The target is an RNHCP domain-containing protein from bacteria.

Target sequence: MKKHGHYCKVCGEYKANEKFSGKGHAAHICKSCASLPPEKQAEQMTVNRLLNLPWRLSKEQISWLKNRMKDKRPEVRALAKEQYEMRFPPKRLEDIEDDFIE

Starting minibinder sequence: SKLLEKRLRQAKRIKNEAMEMARKLYLALRAKKGPGSGEAIRIAAAYSDEELKEMRADVRRMIREIDRFIRRLERRLAAAQ

Folding the sequences together gives this model.
Amino acid sequence: MKKHGHYCKVCGEYKANEKFSGKGHAAHICKSCASLPPEKQAEQMTVNRLLNLPWRLSKEQISWLKNRMKDKRPEVRALAKEQYEMRFPPKRLEDIEDDFIE
Amino acid sequence: SKLLEKRLRQAKRIKNEAMEMARKLYLALRAKKGPGSGEAIRIAAAYSDEELKEMRADVRRMIREIDRFIRRLERRLAAAQ
């Protein structure tokens, strides 16, 4: 069976060919994302990259993530902090006590 | 909201990855003292008991933090509906 569609490089979602304008399939930007200002497209691409990070990160991915925690865009900074803390959690007193109770 | 849903789906994927790592570390600790799969034996050979125990404790702490985020996101989704 053949699948007919593309991943949008801005939002990262798989969409049917009808969601891409003309032979703009080469650009791989869906109509919804293409209607956004370039600044918003760039922000969406960064958000998509953050949301596709695996649990285990390479050293390069960790460095990139730390830089996004200092990103000028507030939504990007907040999401990056969330992504980092899920992998590098702060120590909590209740976690330490739980580890000692056997 | 679509963004909250995407964040929740990713957090659940990441939790599943972390839980699988915790399982692998547990099996590696067992493989040091008995039979094990090829993967468990390779992990057991690569790290000391103390390293494996610390790695597993770290992963379990990560899982608890991911669960806190999941619960928070679920509450936000419920409130948005």

All the structures and binding outcomes described here were computed, and none was measured.

For the first mutant, A18V, the prediction was much weaker binding than for the starting design. Ala18, on the binder's first helix, had rested against the target's Trp55, and with valine there the binder could not be placed reliably. A likely reading is that a branched side chain needs more room than the indole ring leaves, and valine is also a poorer helix former than alanine.

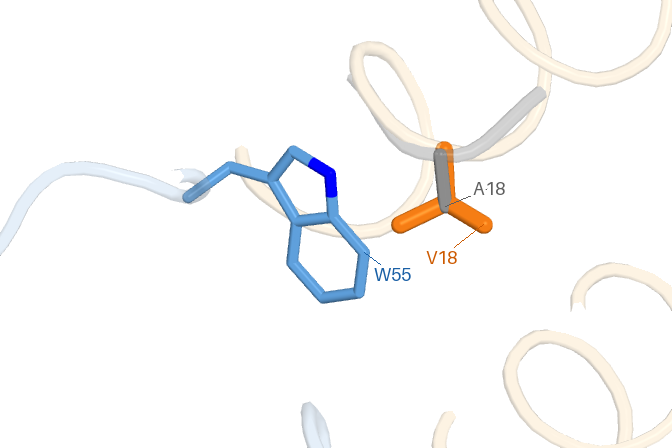
A18V beside target Trp55, with the old side chain in gray, the new one in orange and the target in blue. Dashes in these pictures mark polar contacts in a single prediction; a bond that most other predictions lack is treated as absent in the text.

The model said that R68N greatly weakened the interface. Arg68, on the binder's third helix, had formed salt bridges with the target's Glu94 and Asp95 while lying against its Arg92, despite their like charges. The mutant gave no trustworthy complex. Asparagine is short and neutral, so it probably gave up an attraction to the acidic pair that was worth more than any relief from repulsion.

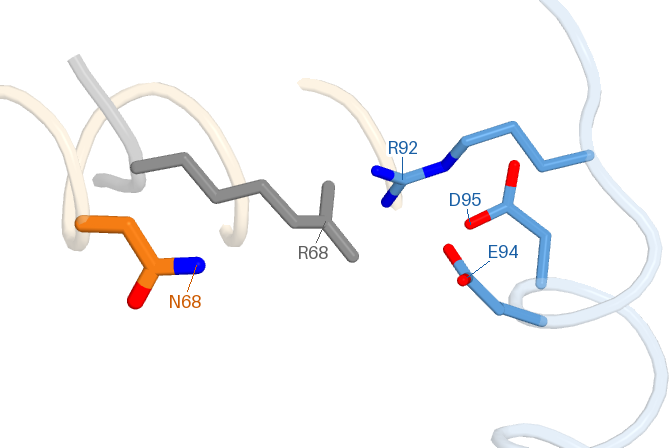
R68N with target residues Arg92, Glu94 and Asp95.

The R13I mutant looked like a step backward in the prediction. The binder's Arg13, on helix 1, had donated a hydrogen bond to the backbone of target Leu51. An isoleucine side chain has no donor to offer, which may explain the loss, although the mutant's placement was too uncertain to inspect.

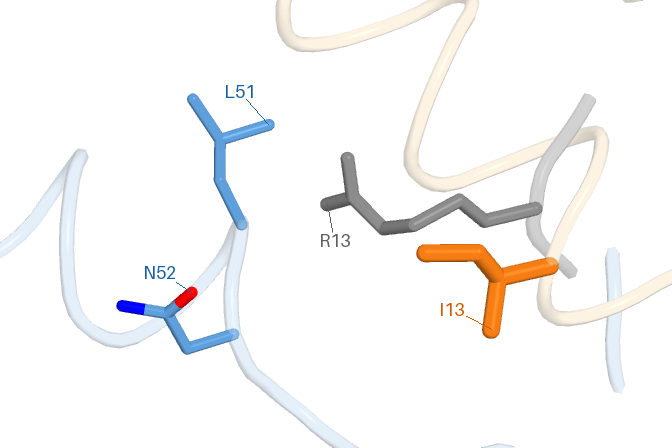
R13I with target residues Leu51 and Asn52.

K6I rendered the binder far less potent, by the model's estimate. Lys6 of helix 1 had leaned on the target's Leu51 and Glu13 and paired its charge with the glutamate. Isoleucine keeps the hydrocarbon character but lacks the reach and the polar tip, either of which may have helped seat this end of the helix. No dependable arrangement emerged for the mutant.

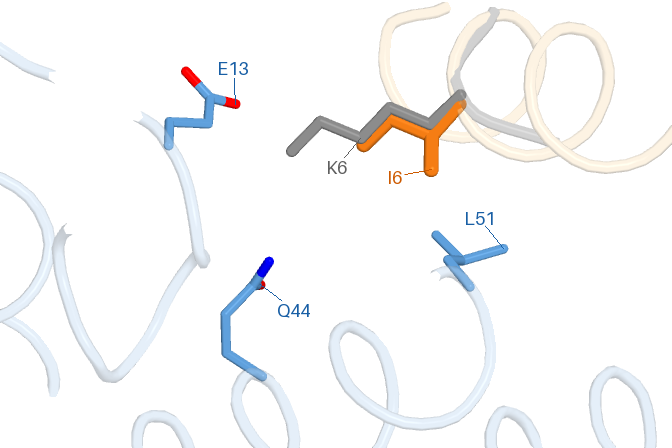
K6I, overlaid on the earlier design's pose, with target residues Glu13, Gln44 and Leu51.

It seemed that I14L, placed in the starting design, was favorable to predicted binding. Ile14 on helix 1 had touched only the target's Trp55, whereas leucine kept that contact and also reached Pro54 and Met86. Farther along the helix, binder Lys2 gained a salt bridge with target Glu13. Leucine has the same volume as isoleucine but branches one carbon farther out, which presumably spread it better over this nonpolar patch. The I14L mutant became the best design so far, and the substitution was carried forward.

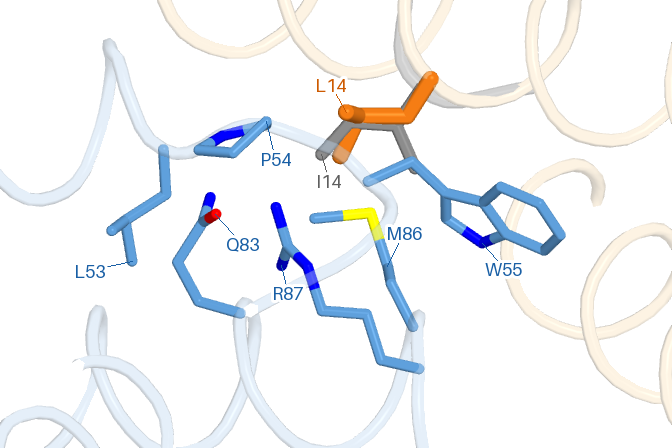
I14L among target residues Leu53, Pro54, Trp55, Gln83, Met86 and Arg87.

With Q10W, computed binding fell far below that of the best design so far. The binder's Gln10 had sat against target Leu51, hydrogen bonding to the backbone of Leu50, Leu51 and Leu53 as well as to Gln83. The mutant could not be docked with any certainty. I suspect that a rigid, bulky indole could neither fit this polar niche nor stand in for an amide that both donates and accepts hydrogen bonds.

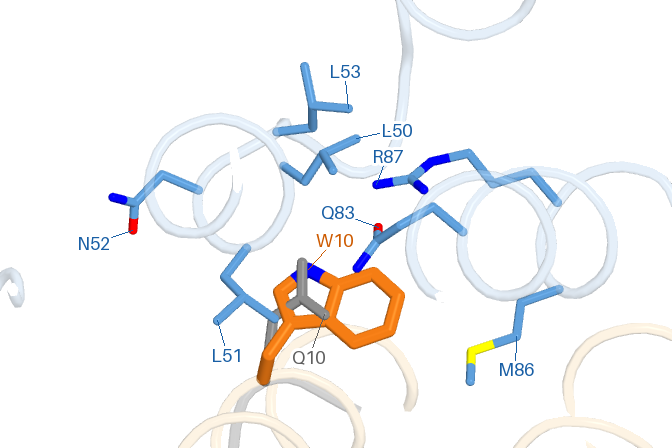
Q10W with target residues Leu50 through Leu53, Gln83, Met86 and Arg87.

According to the model, A18R severely weakened the interface. The binder's alanine had been tucked against target Trp55, and arginine, like valine before it, left no credible complex. Arginine is comfortable in a helix and can stack on tryptophan when it has room, so this result pointed toward crowding as the problem common to both.

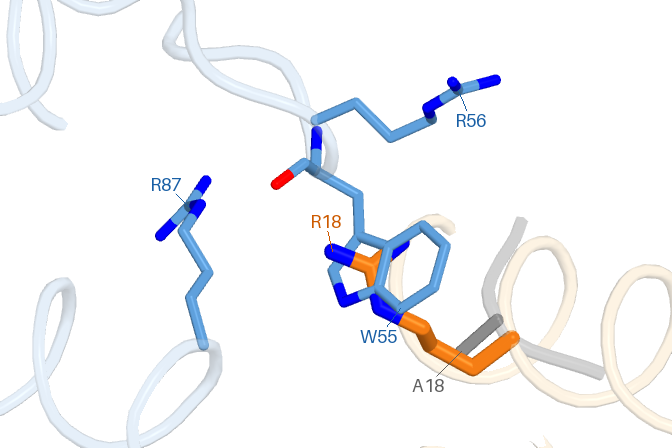
A18R, overlaid on the earlier design's pose, with target residues Trp55, Arg56 and Arg87.

Honestly, the R64E mutant looked like a long step backward in predicted binding. Arg64 on helix 3 had made a salt bridge with the target's Asp95. The glutamate found no lasting partner, and the binder adopted a different orientation. Reversing the charge next to the target's acidic stretch plausibly turned an attraction into a repulsion.

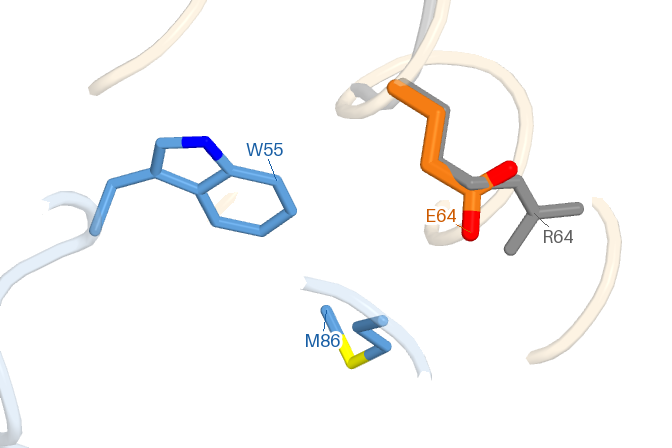
R64E with target residues Trp55 and Met86, the earlier binder overlaid on the mutant's pose.

A18I made the binder less potent in the model. Whereas Ala18 had contacted target Trp55, the isoleucine made no consistent contact, and the binder sat differently on the target. Valine, arginine and isoleucine had now all fared worse than alanine, as one would expect if helix 1 has to pass very close to the tryptophan.

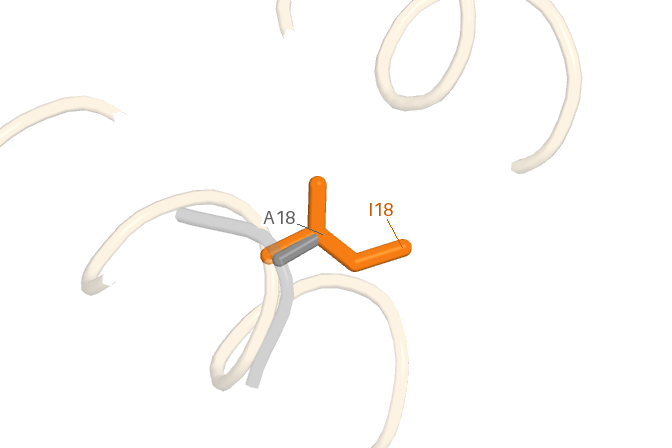
A18I, with the earlier binder overlaid on the mutant's pose and no target residue near enough to draw.

M62T, introduced into the best design so far, appeared unfavorable to modelled binding. Met62 on helix 3 had spanned the target's Trp55 and Pro89, and threonine held on to neither. The binder shifted, its Met21 and Val59 came away from Trp55, and its Lys2 lost the salt bridge to target Glu13. The long, flexible methionine probably supports the whole cluster around the tryptophan in a way that a short polar residue cannot.

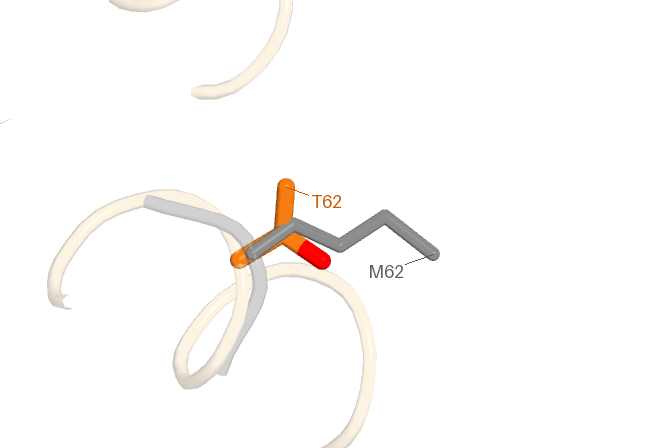
M62T, with the earlier binder superimposed on the mutant's pose and no target residue within drawing range.

For L14F, the computed verdict was weaker binding than in the best design so far. The phenylalanine retained leucine's contacts with target Pro54, Trp55 and Met86 and added Arg87, while binder Ile66 now reached Trp55. However, the binder's Met21 and Val59 left that tryptophan, and its Glu17 lost a hydrogen bond to the Trp55 backbone. The larger ring seems to have made its own contacts at the expense of its neighbors' fit.

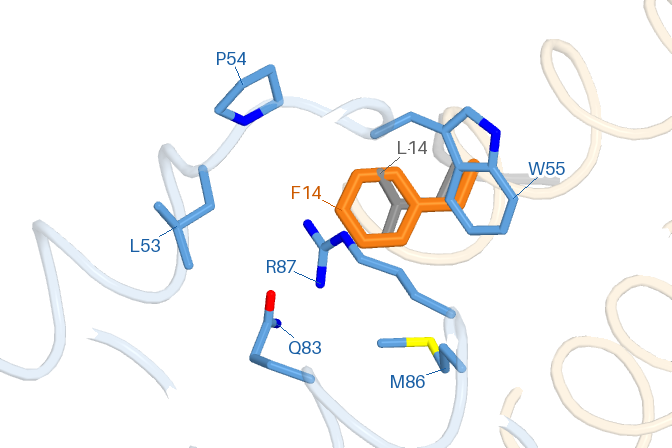
L14F among target residues Leu53, Pro54, Trp55, Gln83, Met86 and Arg87.

The model said that K6Y left the strength of the interface about where it was. The binder's Lys6 had contacted target Leu51 and formed a salt bridge with Glu13, while the tyrosine had no stable partner and the binding geometry was different. The contacts do not explain why this was tolerated when isoleucine was not. Lysine stayed.

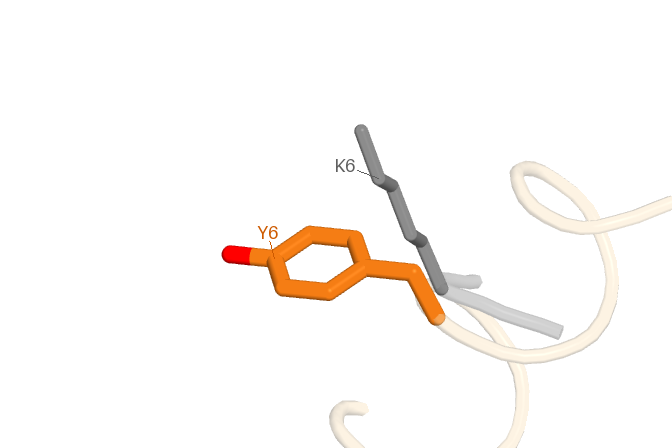
K6Y, with the earlier binder overlaid on the mutant's pose and no target residue close enough to show.

The Q10N mutant looked like an improvement in predicted binding. Asparagine kept the packing and backbone hydrogen bond with target Leu51 and the bond to Gln83, but gave up glutamine's bonds to the Leu50 and Leu53 backbone. The binder's Arg13 picked up the Leu53 backbone instead and its Leu14 reached target Arg87, though its Arg61 lost a salt bridge to target Asp99. An amide shorter by one methylene may have let helix 1 settle more snugly while preserving the polar chemistry that tryptophan had lacked. Q10N was kept alongside I14L in the new best design so far.

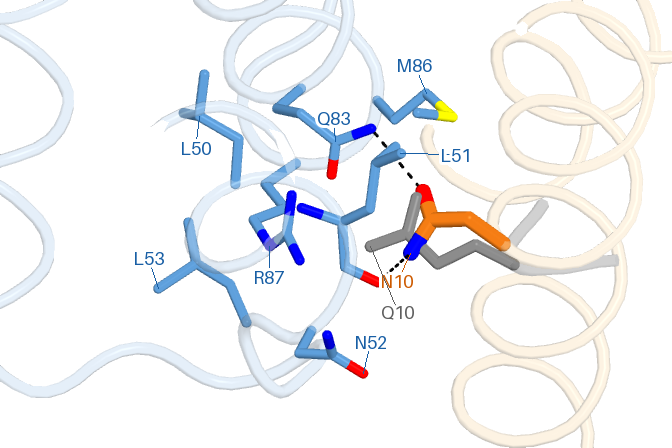
Q10N with target residues Leu50 through Leu53, Gln83, Met86 and Arg87.

E65V rendered the binder neither clearly more nor less potent in the prediction. Glu65 on helix 3 had lain on target Pro89 and formed a salt bridge with Arg92, but it was also near the like charge of target Glu85. Valine kept Pro89 and added target Ile96. Meanwhile binder Arg61 gained contacts with the target's Pro89 backbone and Lys91, and binder Arg68 moved off Arg92. Trading mixed electrostatics for nonpolar contact apparently came out even, and the substitution was not kept.

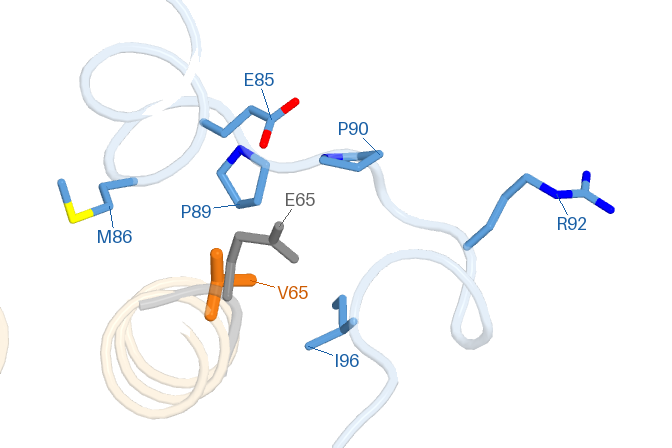
E65V with target residues Glu85, Met86, Pro89, Pro90, Arg92 and Ile96.

It seemed that V59A was of little consequence for computed binding. Val59 on helix 3 had touched target Trp55, and alanine no longer did so consistently. The hydrogen bonds from binder Arg13 to the target's Leu51 backbone and from binder Glu17 to its Trp55 backbone also lapsed. I take this to mean that Val59 is a peripheral member of the tryptophan cluster. With nothing gained, valine remained.

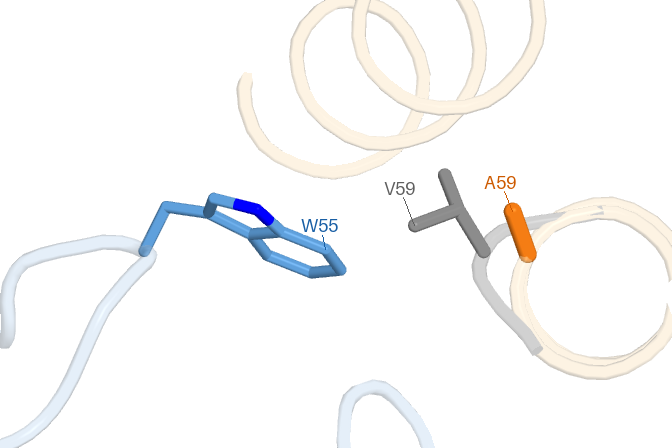
V59A beside target Trp55.

For A18G, predicted binding was essentially unchanged from the best design so far. Glycine only grazed target Trp55, the same Arg13 and Glu17 hydrogen bonds dropped away, and binder Leu14 left target Met86. In return, binder Met62 reached target Arg87 and binder Arg61 regained its salt bridge with target Asp99. Removing the methyl group was thus tolerated where every enlargement had hurt, suggesting that smallness matters more here than the contact itself. Alanine was retained.

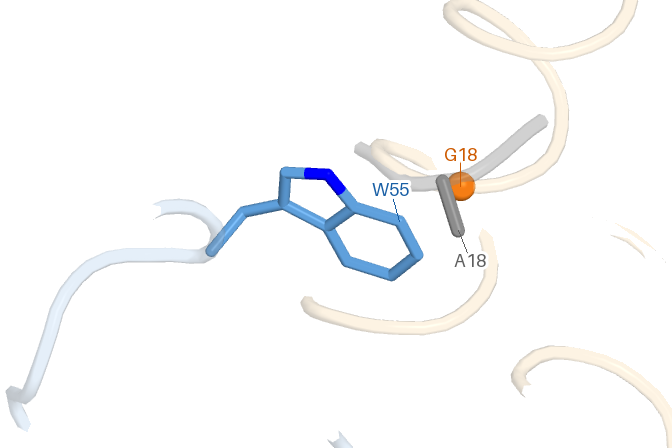
A18G beside target Trp55.

The model indicated that R7W weakened the interface. Arg7 on helix 1 had laid its side chain against the target's Leu79 and made a salt bridge with Glu82. Tryptophan established no persistent contact, and the binder took up another orientation. An indole might have suited the leucine, but it could not replace the charge pair, and its bulk may have been awkward too.

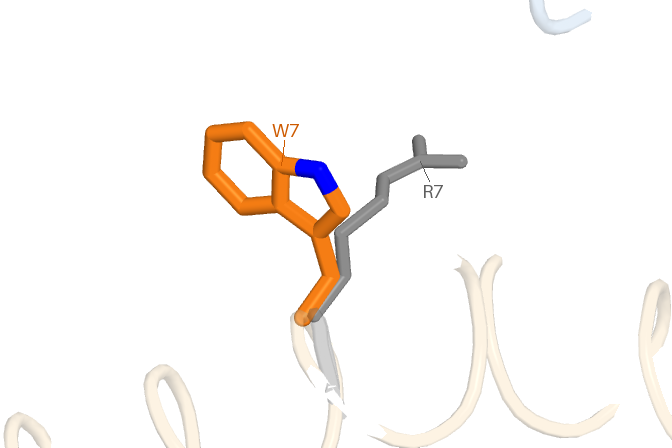
R7W, with the earlier binder superimposed on the mutant's pose and no target residue near enough to draw.

K2R left the binder's expected potency about the same. Lys2, near the start of helix 1, was by now only brushing target Glu13, and arginine formed a salt bridge with it. A charge pair at the end of a helix is often mobile and well solvated, which could be why this one bought so little. It was not carried forward.

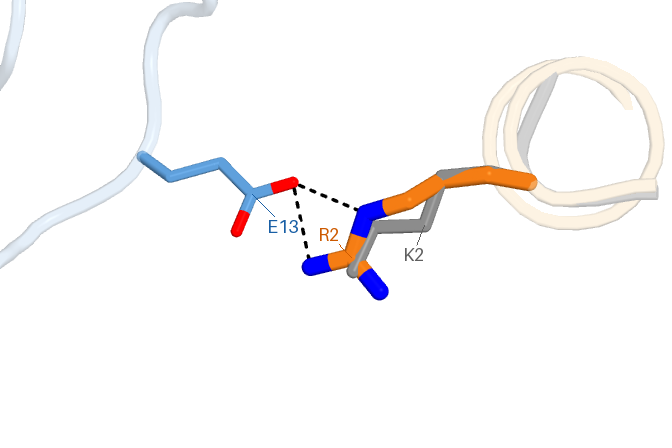
K2R beside target Glu13.

R7A, placed in the best design so far, appeared strongly unfavorable to predicted binding. The arginine's contacts with target Leu79 and Glu82 disappeared, and the alanine lay against target Leu51 instead, as did binder Leu3. Binder Lys2 settled on target Glu13, and binder Arg61 approached the like charge of target Lys91. Perhaps more telling, the binder's Asn10 lost its packing on Leu51 and its bond to target Gln83, and its Arg13 lost the Leu51 backbone. Since both a large and a small neutral replacement had hurt, Arg7 probably uses its reach and charge to keep helix 1 in register.

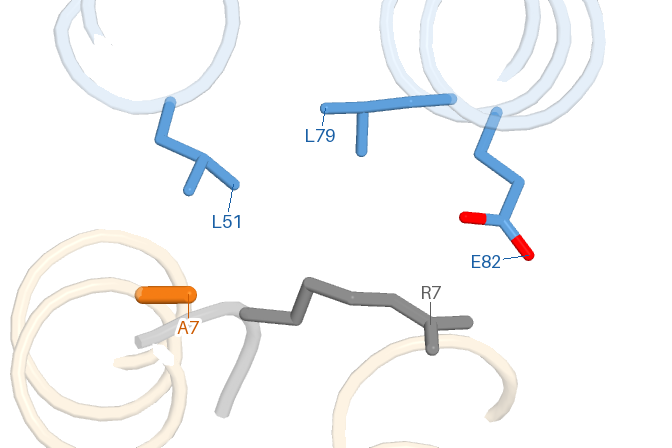
R7A with target residues Leu51, Leu79 and Glu82.

The best design overall carried I14L and Q10N. It was predicted to bind far better than the starting design, and its interface was modelled with confidence.

Final sequence: SKLLEKRLRNAKRLKNEAMEMARKLYLALRAKKGPGSGEAIRIAAAYSDEELKEMRADVRRMIREIDRFIRRLERRLAAAQ

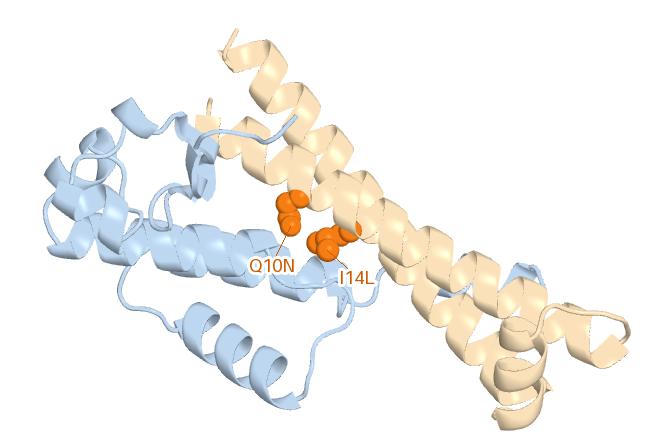
The whole final complex, with the target in pale blue, the binder in pale orange and the side chains that differ from the start as orange spheres.

The predictions favor a binder that fits helices 1 and 3 closely around the target's Trp55 and the nearby Met86 and Pro89. At binder position 14, leucine did better than either isoleucine or phenylalanine. Position 18 should stay as small as alanine or glycine, and position 62 favors the long nonpolar methionine over threonine. The binder's Glu17, Met21, Ile66 and Phe69 also line this surface, although they were never varied.

Around that core, the predictions favor polar side chains of suitable length: a short amide at binder position 10 for the target's Leu51 backbone and Gln83, arginine at 13 for the backbone of the same loop, and arginine at 7 for Leu79 and Glu82. Arginines at binder positions 64 and 68 suit the acidic stretch around target Glu94 and Asp95, though Arg64 was not among the final contacts. Positions 2, 59 and 65 tolerated the substitutions tried, and position 6 accepted tyrosine, in a different pose, but not isoleucine. The changes to avoid, as far as the predictions go, are added bulk at 10, 14 or 18, a short polar residue at 62, and the loss of arginine at 7, 13, 64 or 68.